# Antibody substitutions against a Clp ATPase C-terminal domain-containing protein

The target is a Clp ATPase C-terminal domain-containing protein from Actinomycetes.

Target sequence: MRITLTVTDTARSWLADAGYDPVFGARPLRRLVQTAIGDPLTRELLAGTVRDGDNVLVDVTPNQHGLAVRKA

Starting antibody Fv, numbered sequentially along each chain: VH: QVQLVQSGAEVKKPGASVKVSCRASGYSFTNALFSWVRQAPGQGLEWMGWIIVSDGDIDYSQKLQGRVTMTTDTSTNTVYMELRTLQSDDTAVYYCARNPLGGRRRRGPSDKMVWGQGTTVTVSS VL: DVVMTQSPLSLPVTLGQPASISCRSSQSLLFILGIELLNWFQQGPGQSPRRLIYKASDRASGVPDRFSGSGSGTDFTLKISRVEAEDVGVYYCMQSRSDRYTFGGGTKVEIK

Structure prediction before any mutation:
């Protein structure tokens, strides 16, 4: 399965700021990426809105408490 | 403000076990990674292991694997480190340290790594 | 395990002068998002350690700006631009790139 992820500059900035505590170590940082990107992507895959071969955009949610994943 | 208070000094004989406690107060206990670090007299810092409270995820140093166990008790906001089969070279000050785990923007001091005061463990015959 | 090597082991300095401490790792500490998982800790005499630097170059909260970290991959440096009396102590680098963290051997900073 191939999915291309594009992470917006706003999302990168969010991760750098939100990752302050989790960037202490690789495991905490991996957990942040899973919850902020991995879990939303899994939900879209299960819902069928994202499929193999899609280009996917990762951007900050409107409330700025997380990231959202959508088909580009 | 998070504060870590450790149990008192211990004197043990070789072959015994020691269990050191580290009680956290202040911010969330469960959204944290706790490390244990020891320091033999006149020596450097040696990492022993970490535990993530929320899911019990753990790793131990290769040197201590098999002799160390870390546990948590969320009802008392306490992390424990037990070291078994003590030898004289286990004589050290044992520190706990807390790293907050975040997933969103934070304000104030909740992003600080905090250390306990240390617990002296002396192993002698 | 990732081996961390610090130099020098002892660093006598004159008050008000710069100090520089080197740390090398046996493996790259670069991780995802371009983050270098290298930390610097300070331990004053009779005190618990405290974190000075994380992500190789980011100062922890409350750390004076005379402390700076730099480097990437396997080579890292902690600098103190002007040493003050309160900076006496032992400095440790620590990698957290591996799930099994390791410290460097320490660098003792003392006033000569």
């Amino acid at each position: 399965m191939r999915i291309t992820l594009t992470v917006t500059d706003t999302a990168r900035s969010w991760l750098a700021d939100a990752g302050y505590d989790p960037v202490f170590g690789a495991r905490p940082l991996r957990r942040l990426v899973q919850t902020a990107i991995g879990d939303p992507l899994t939900r879209e895959l299960l819902a069928g809105t994202v499929r193999d071969g899609d280009n996917v955009l990762v951007d900050v949610t409107p409330n700025q408490h997380g990231l959202a994943v959508r088909k580009a | 403000q998070v504060q870590l208070v450790q149990s008192g000094a211990e004197v043990k004989k070789p072959g015994a076990s020691v269990k050191v406690s580290c009680r956290a107060s202040g911010y969330s206990f469960t959204n944290a990674l706790f490390s244990w670090v020891r320091q033999a007299p006149g020596q450097g810092l040696e990492w022993m292991g970490w535990i993530i409270v929320s899911d019990g995820d753990i790793d131990y140093s290769q040197k201590l694997q098999g002799r160390v166990t870390m546990t948590t008790d969320t009802s008392t906001n306490t992390v424990y480190m037990e070291l078994r089969t003590l030898q004289s070279d286990d004589t050290a000050v044992y520190y706990c340290a807390r790293n907050p785990l975040g997933g969103r923007r934070r304000r104030g001091p909740s992003d600080k790594m905090v250390w306990g005061q240390g617990t002296t463990v002396t192993v002698s015959s | 395990d990732v081996v961390m090597t610090q130099s020098p082991l002892s660093l006598p300095v004159t008050l008000g002068q710069p100090a520089s401490i080197s740390c090398r790792s046996s493996q790259s500490l670069l991780f995802i998002l371009g983050i270098e998982l290298l930390n610097w800790f300070q331990q004053g005499p009779g005190q618990s350690p405290r974190r000075l630097i994380y992500k190789a170059s980011d100062r922890a909260s409350g750390v004076p700006d005379r402390f700076s970290g730099s480097g990437s991959g396997t080579d890292f440096t902690l600098k103190i631009s002007r040493v003050e009396a309160e900076d006496v102590g032992v400095y440790y680098c620590m990698q957290s790139r591996s799930d099994r963290y390791t410290f460097g051997g320490g660098t003792k900073v003392e006033i000569k």

All structures and binding effects here are computed predictions, not experimental measurements.

## CDR-H3 and the light-chain loops

Trial 1. What is the binding outcome of heavy-chain D111I+M113D with light-chain D58Y?

Prediction: An improvement. Light-chain Y58 reaches target D17, where aspartate had no steady contact and may have been repelled. Heavy-chain position 111 moves from target Y20 to D21, while position 113 stays against F24. Removing negative charge near these target aspartates may help, though no substitution is tested alone. This becomes the working design.

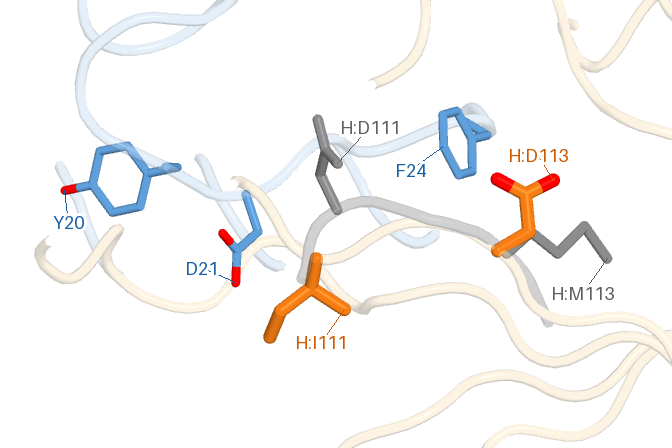
Heavy-chain D111I+M113D near target Y20, D21 and F24, with old side chains gray, new ones orange and target residues blue. These views use one predicted model apiece and draw its polar contacts as dashes; the text follows the consensus of the predictions, so the two can differ.

Trial 2. Is binding preserved in the light-chain F31Y+E36D+K55L variant?

Prediction: Preserved and improved. Light-chain Y31 keeps target A26 but loses L29 and R30. Light-chain L55 trades a hydrogen bond to the target A16 backbone for packing there, and position 36 still has no steady contact. Nearby, light-chain L33 gains target V7 and V33, and light-chain I35 gains R12, so CDR-L1 may sit better. All three substitutions are kept.

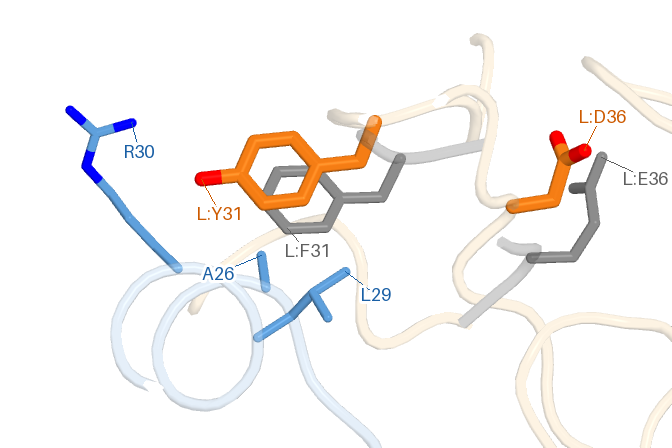
Light-chain F31Y+E36D with target A26, L29 and R30.

## The light-chain framework and CDR-L1

Trial 3. How does heavy-chain D55K+D57N with light-chain Y54F look for binding?

Prediction: Very poor; binding deteriorates sharply. The variant cannot be placed reliably, so only the old contacts offer clues. Heavy-chain D55 and D57 form salt bridges with target R31 and R27, and light-chain Y54 hydrogen-bonds to target D17 and the A16 backbone. The substitutions remove the charges and hydroxyl that support such bonds, and any of these losses could matter.

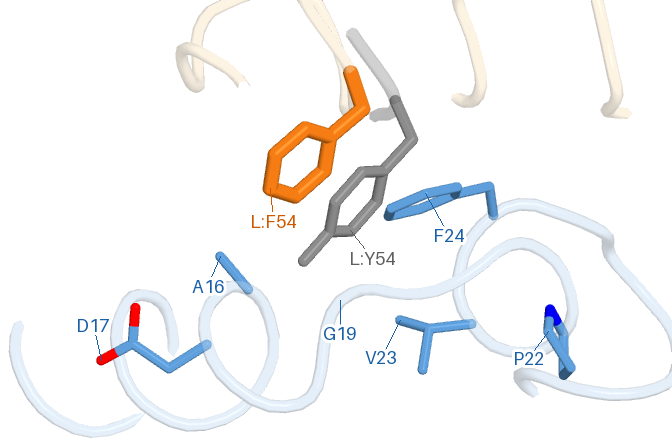
Light-chain Y54F with target A16, D17, P22 and F24.

Trial 4. Is light-chain I35L a favorable change for binding?

Prediction: Yes, favorable. Leucine lies against target R12 and L29, just as isoleucine does. The gains are elsewhere: light-chain I32 reaches target R30, light-chain L37 reaches L29, and heavy-chain R106 hydrogen-bonds to the D17 backbone. Branching farther from the main chain may let the loop settle more snugly. I35L joins the working design.

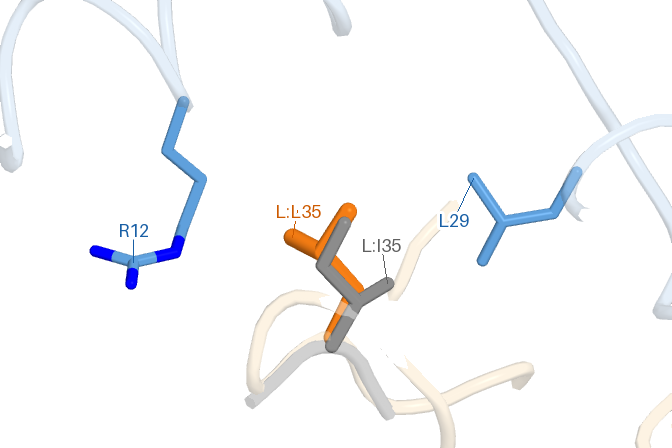
Light-chain I35L with target R12 and L29.

Trial 5. Does heavy-chain R106I with light-chain Y31D+Y54N give a stronger or weaker binder than the working design?

Prediction: A much weaker one, with no dependable model of the complex. In the working design, heavy-chain R106 hydrogen-bonds along the target backbone from D17 to G19, and light-chain Y31 bonds to target R30. Light-chain Y54 combines its hydrogen bonds with packing against target P22 and F24. Isoleucine has no polar side-chain group, and the short aspartate and asparagine probably cannot stand in for the rings.

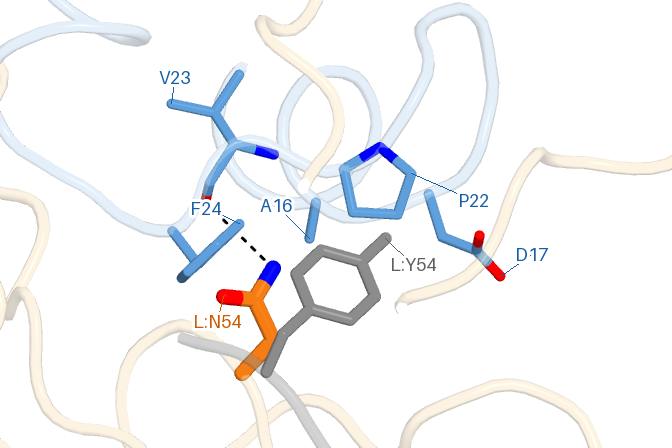
Light-chain Y54N with target A16, D17, P22 and F24.

## CDR-L2 and CDR-H3

Trial 6. What happens to binding with heavy-chain D113L and light-chain L35V+Y58F?

Prediction: A large reduction. Light-chain Y58 hydrogen-bonds to target S13 and lies along S13, A16 and D17, whereas phenylalanine retains only A16. The shorter light-chain V35 just grazes target R12 and L29, and heavy-chain L113 loses steady contact with F24. The antibody also shifts on the target, so the cost cannot be assigned to one site.

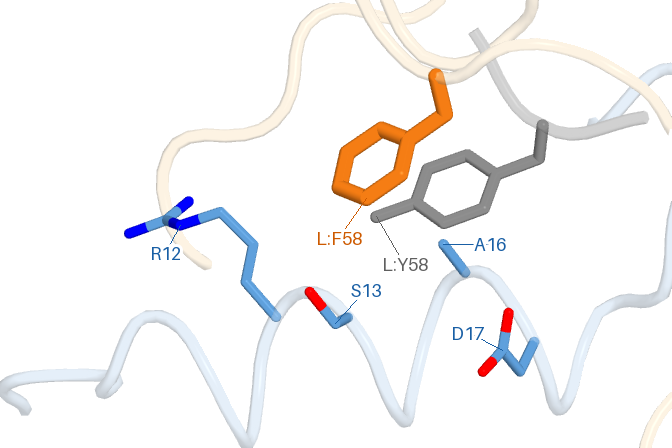
Light-chain Y58F with target R12, S13, A16 and D17.

Trial 7. Is binding preserved with heavy-chain P100L+R105N and light-chain Y31F?

Prediction: No, it is greatly reduced. Heavy-chain R105 rests against target W14 and Y20 and hydrogen-bonds to the G19 and H65 backbones; asparagine merely brushes Y20. Heavy-chain L100 exchanges proline's contacts with target P22 and F24 for a backbone bond to D21, and the binding position changes. Light-chain F31 regains target L29 and R30, apparently too little to offset the CDR-H3 losses.

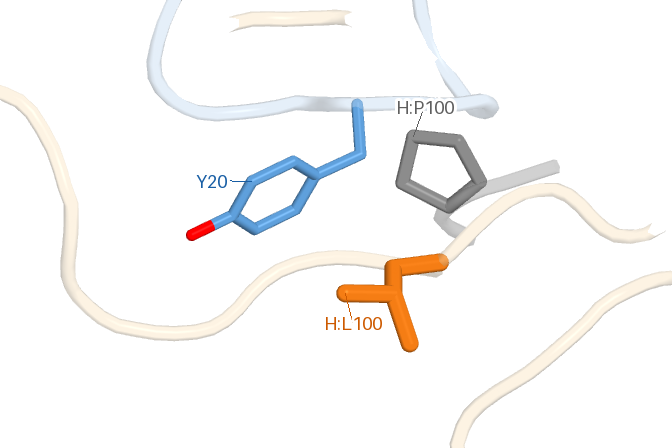
Heavy-chain P100L near target Y20, with the old binder laid onto the new pose.

Trial 8. How does heavy-chain S54T with light-chain L35I+Y58N look for binding?

Prediction: Poor; binding falls steeply. Light-chain N58 hydrogen-bonds to target D17 but lacks tyrosine's broad contact with that helix. Light-chain I35 loses target R12, and heavy-chain T54 adds only a glancing contact with R31. Undoing trial 4 plausibly contributes, and so may losing the ring.

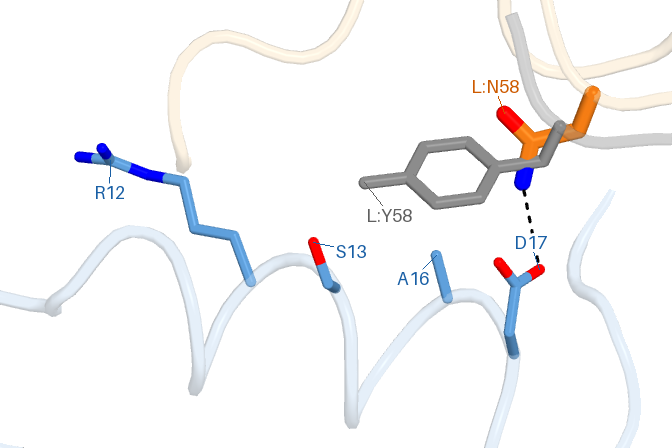
Light-chain Y58N with target R12, S13, A16 and D17.

## Around target F24 and the adjoining helix

Trial 9. Is heavy-chain N99D+G102F with light-chain L37A favorable for binding?

Prediction: No, strongly unfavorable. Light-chain L37 covers target G25, A26 and L29, while alanine hardly reaches A26 and probably leaves a gap. Heavy-chain D99 keeps target F24 and heavy-chain F102 meets R31, but heavy-chain P100 loses P22. Replacing a flexible glycine may also strain CDR-H3.

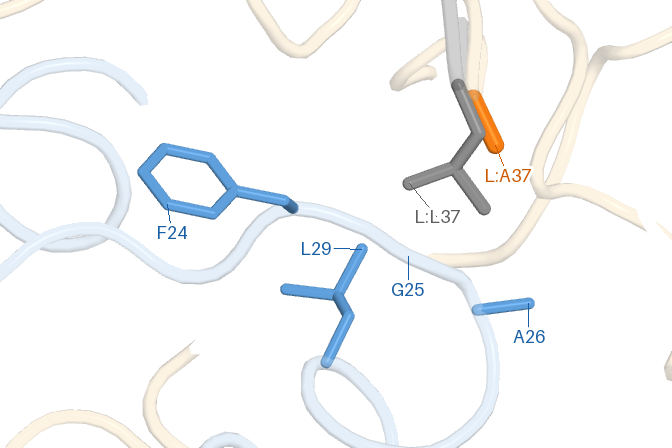
Light-chain L37A with target F24, G25, A26 and L29.

Trial 10. Which describes heavy-chain G102F with light-chain L37P+L55K: a stronger binder than the working design, or a weaker one?

Prediction: A far weaker one. Its placement is too uncertain to read new contacts. The light-chain substitutions remove leucines that cover target G25, A26 and L29 (position 37) and A16 and V23 (position 55). Proline may distort CDR-L1, lysine brings charge to a nonpolar patch, and heavy-chain F102 may crowd the space near target V23, P28 and R31.

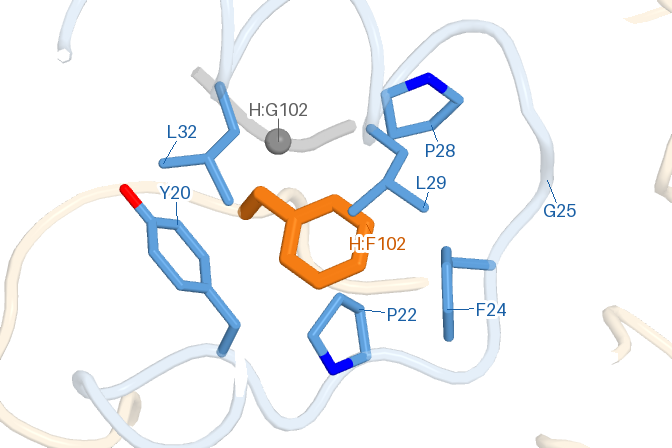
Heavy-chain G102F with target P22, F24, G25, P28 and L29.

Trial 11. What is the binding outcome of heavy-chain N99R+L101W+R104S?

Prediction: A large reduction, and no trustworthy pose emerges. Heavy-chain N99 and L101 sit against target F24 and R31, where much larger side chains may not fit. Heavy-chain R104 bonds to target D21 through its backbone, which serine could also do, so that contact alone does not explain a loss.

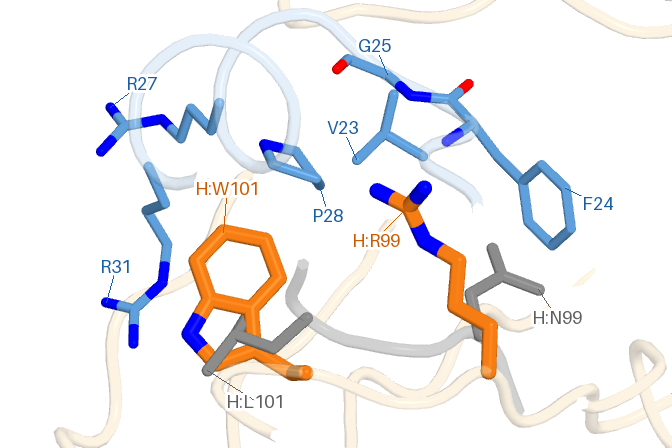
Heavy-chain N99R+L101W, laid onto the working design's pose, with target F24, R27, P28 and R31.

Trial 12. Is binding preserved in the light-chain L33V+L35I+R97F variant?

Prediction: No, it is severely reduced, and the bound arrangement is uncertain. In the working design, light-chain L33 contacts target V7 and V33, and light-chain L35 contacts R12 and L29. Both replacements branch next to the backbone and may fit this surface less well. Light-chain R97 only skims target A26, which says little about phenylalanine there.

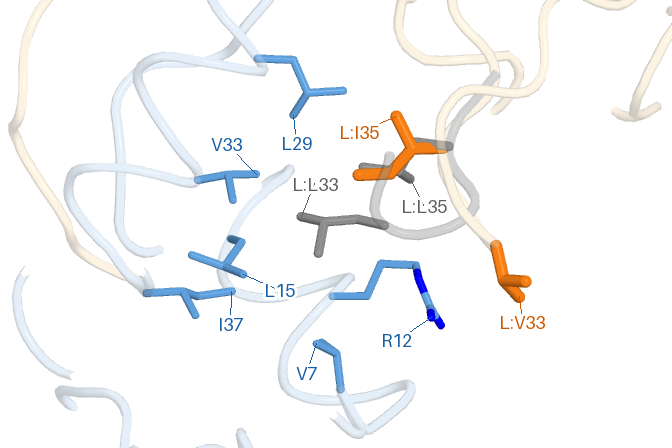
Light-chain L33V+L35I, laid onto the working design's pose, with target V7, R12, L29 and V33.

Trial 13. How does light-chain L37I look for binding?

Prediction: Poor; binding deteriorates greatly. Isoleucine keeps target G25 and A26 but loses L29. CDR-H3 changes too: heavy-chain L101 leaves target R31, and heavy-chain R105 leaves W14. Since the two isomers share size and nonpolar character, this lone substitution suggests that leucine's shape matters here.

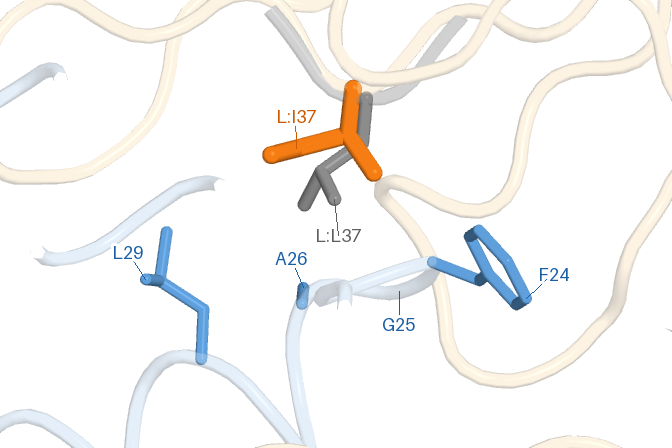
Light-chain L37I with target F24, G25, A26 and L29.

Trial 14. Would light-chain N39V be a favorable change?

Prediction: No, highly unfavorable. Valine sits against target F24, which asparagine scarcely reaches. However, heavy-chain P100 loses target P22 and F24, and heavy-chain L101 moves from R31 to P28. The closer nonpolar contact seems to come at the expense of the fit of CDR-H3.

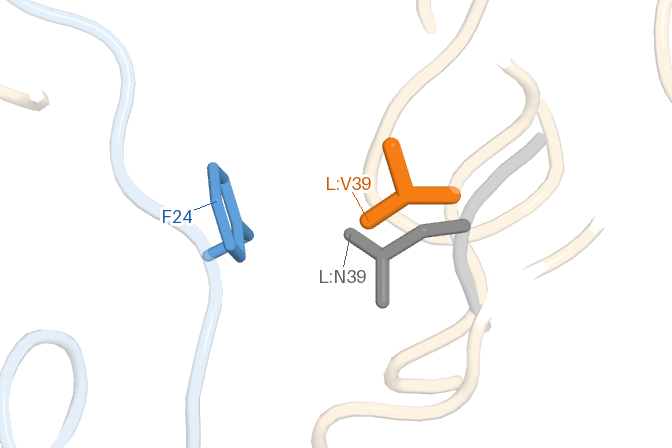
Light-chain N39V with target F24.

Trial 15. Is the light-chain L55Y variant a stronger or weaker binder than the working design?

Prediction: A weaker one. Tyrosine keeps target A16, adds L29 and swaps packing against V23 for a hydrogen bond to its backbone. Meanwhile heavy-chain R105 loses target W14 and heavy-chain L101 again moves from R31 to P28. Rearranging CDR-H3 may cost more than the new contacts repay.

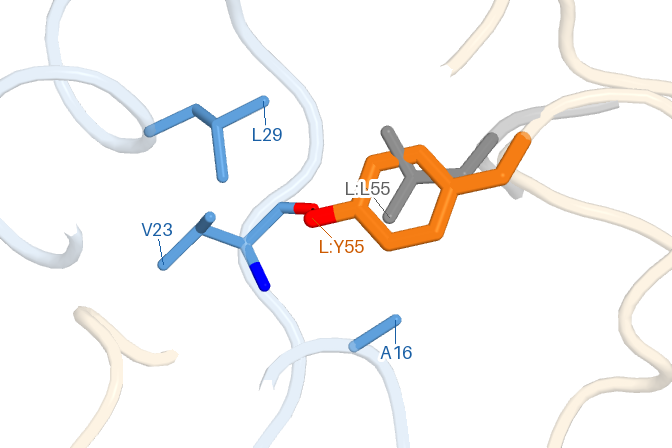
Light-chain L55Y with target A16, V23 and L29.

## The whole interface

The best design is the one from trial 4, predicted to bind far better than the start, with a confidently modelled interface. It carries heavy-chain D111I+M113D and light-chain F31Y+I35L+E36D+K55L+D58Y.

Final sequence: VH: QVQLVQSGAEVKKPGASVKVSCRASGYSFTNALFSWVRQAPGQGLEWMGWIIVSDGDIDYSQKLQGRVTMTTDTSTNTVYMELRTLQSDDTAVYYCARNPLGGRRRRGPSIKDVWGQGTTVTVSS VL: DVVMTQSPLSLPVTLGQPASISCRSSQSLLYILGLDLLNWFQQGPGQSPRRLIYLASYRASGVPDRFSGSGSGTDFTLKISRVEAEDVGVYYCMQSRSDRYTFGGGTKVEIK

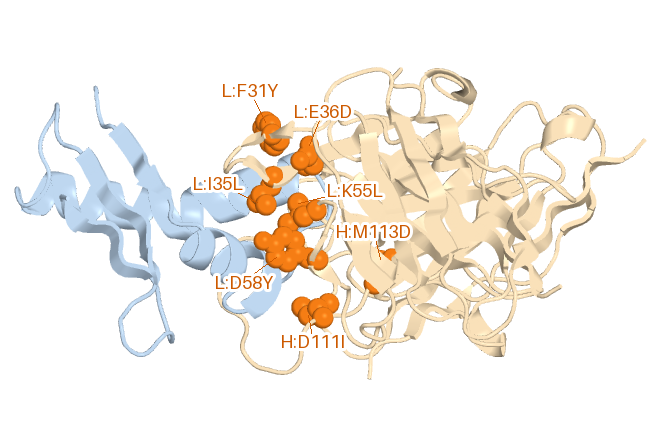
The final complex, with the target pale blue, the binder pale orange and side chains that differ from the start as orange spheres.

The predictions favor a binder that surrounds the target's F24 loop with heavy-chain N99, P100 and D113 and light-chain R51, Y54 and S96. Beside it, they favor light-chain leucines at 33, 35 and 37 on the largely nonpolar surface around target V7, L29 and V33. Single substitutions support leucine over isoleucine at light-chain 35 and 37, leucine over tyrosine at 55, and asparagine over valine at 39.

Evidence for the polar contacts comes from combined substitutions and is less certain. It favors light-chain tyrosines at 54 and 58, which both pack and hydrogen-bond near target A16 and D17. It also favors heavy-chain arginines at 105 and 106 reaching the target backbone, and acidic side chains facing target R27 and R31.

The predictions argue against shortening the CDR-L1 leucines, moving their branch points toward the backbone, or adding bulk at heavy-chain 99 to 102. They also caution against gaining a local contact that unsettles CDR-H3.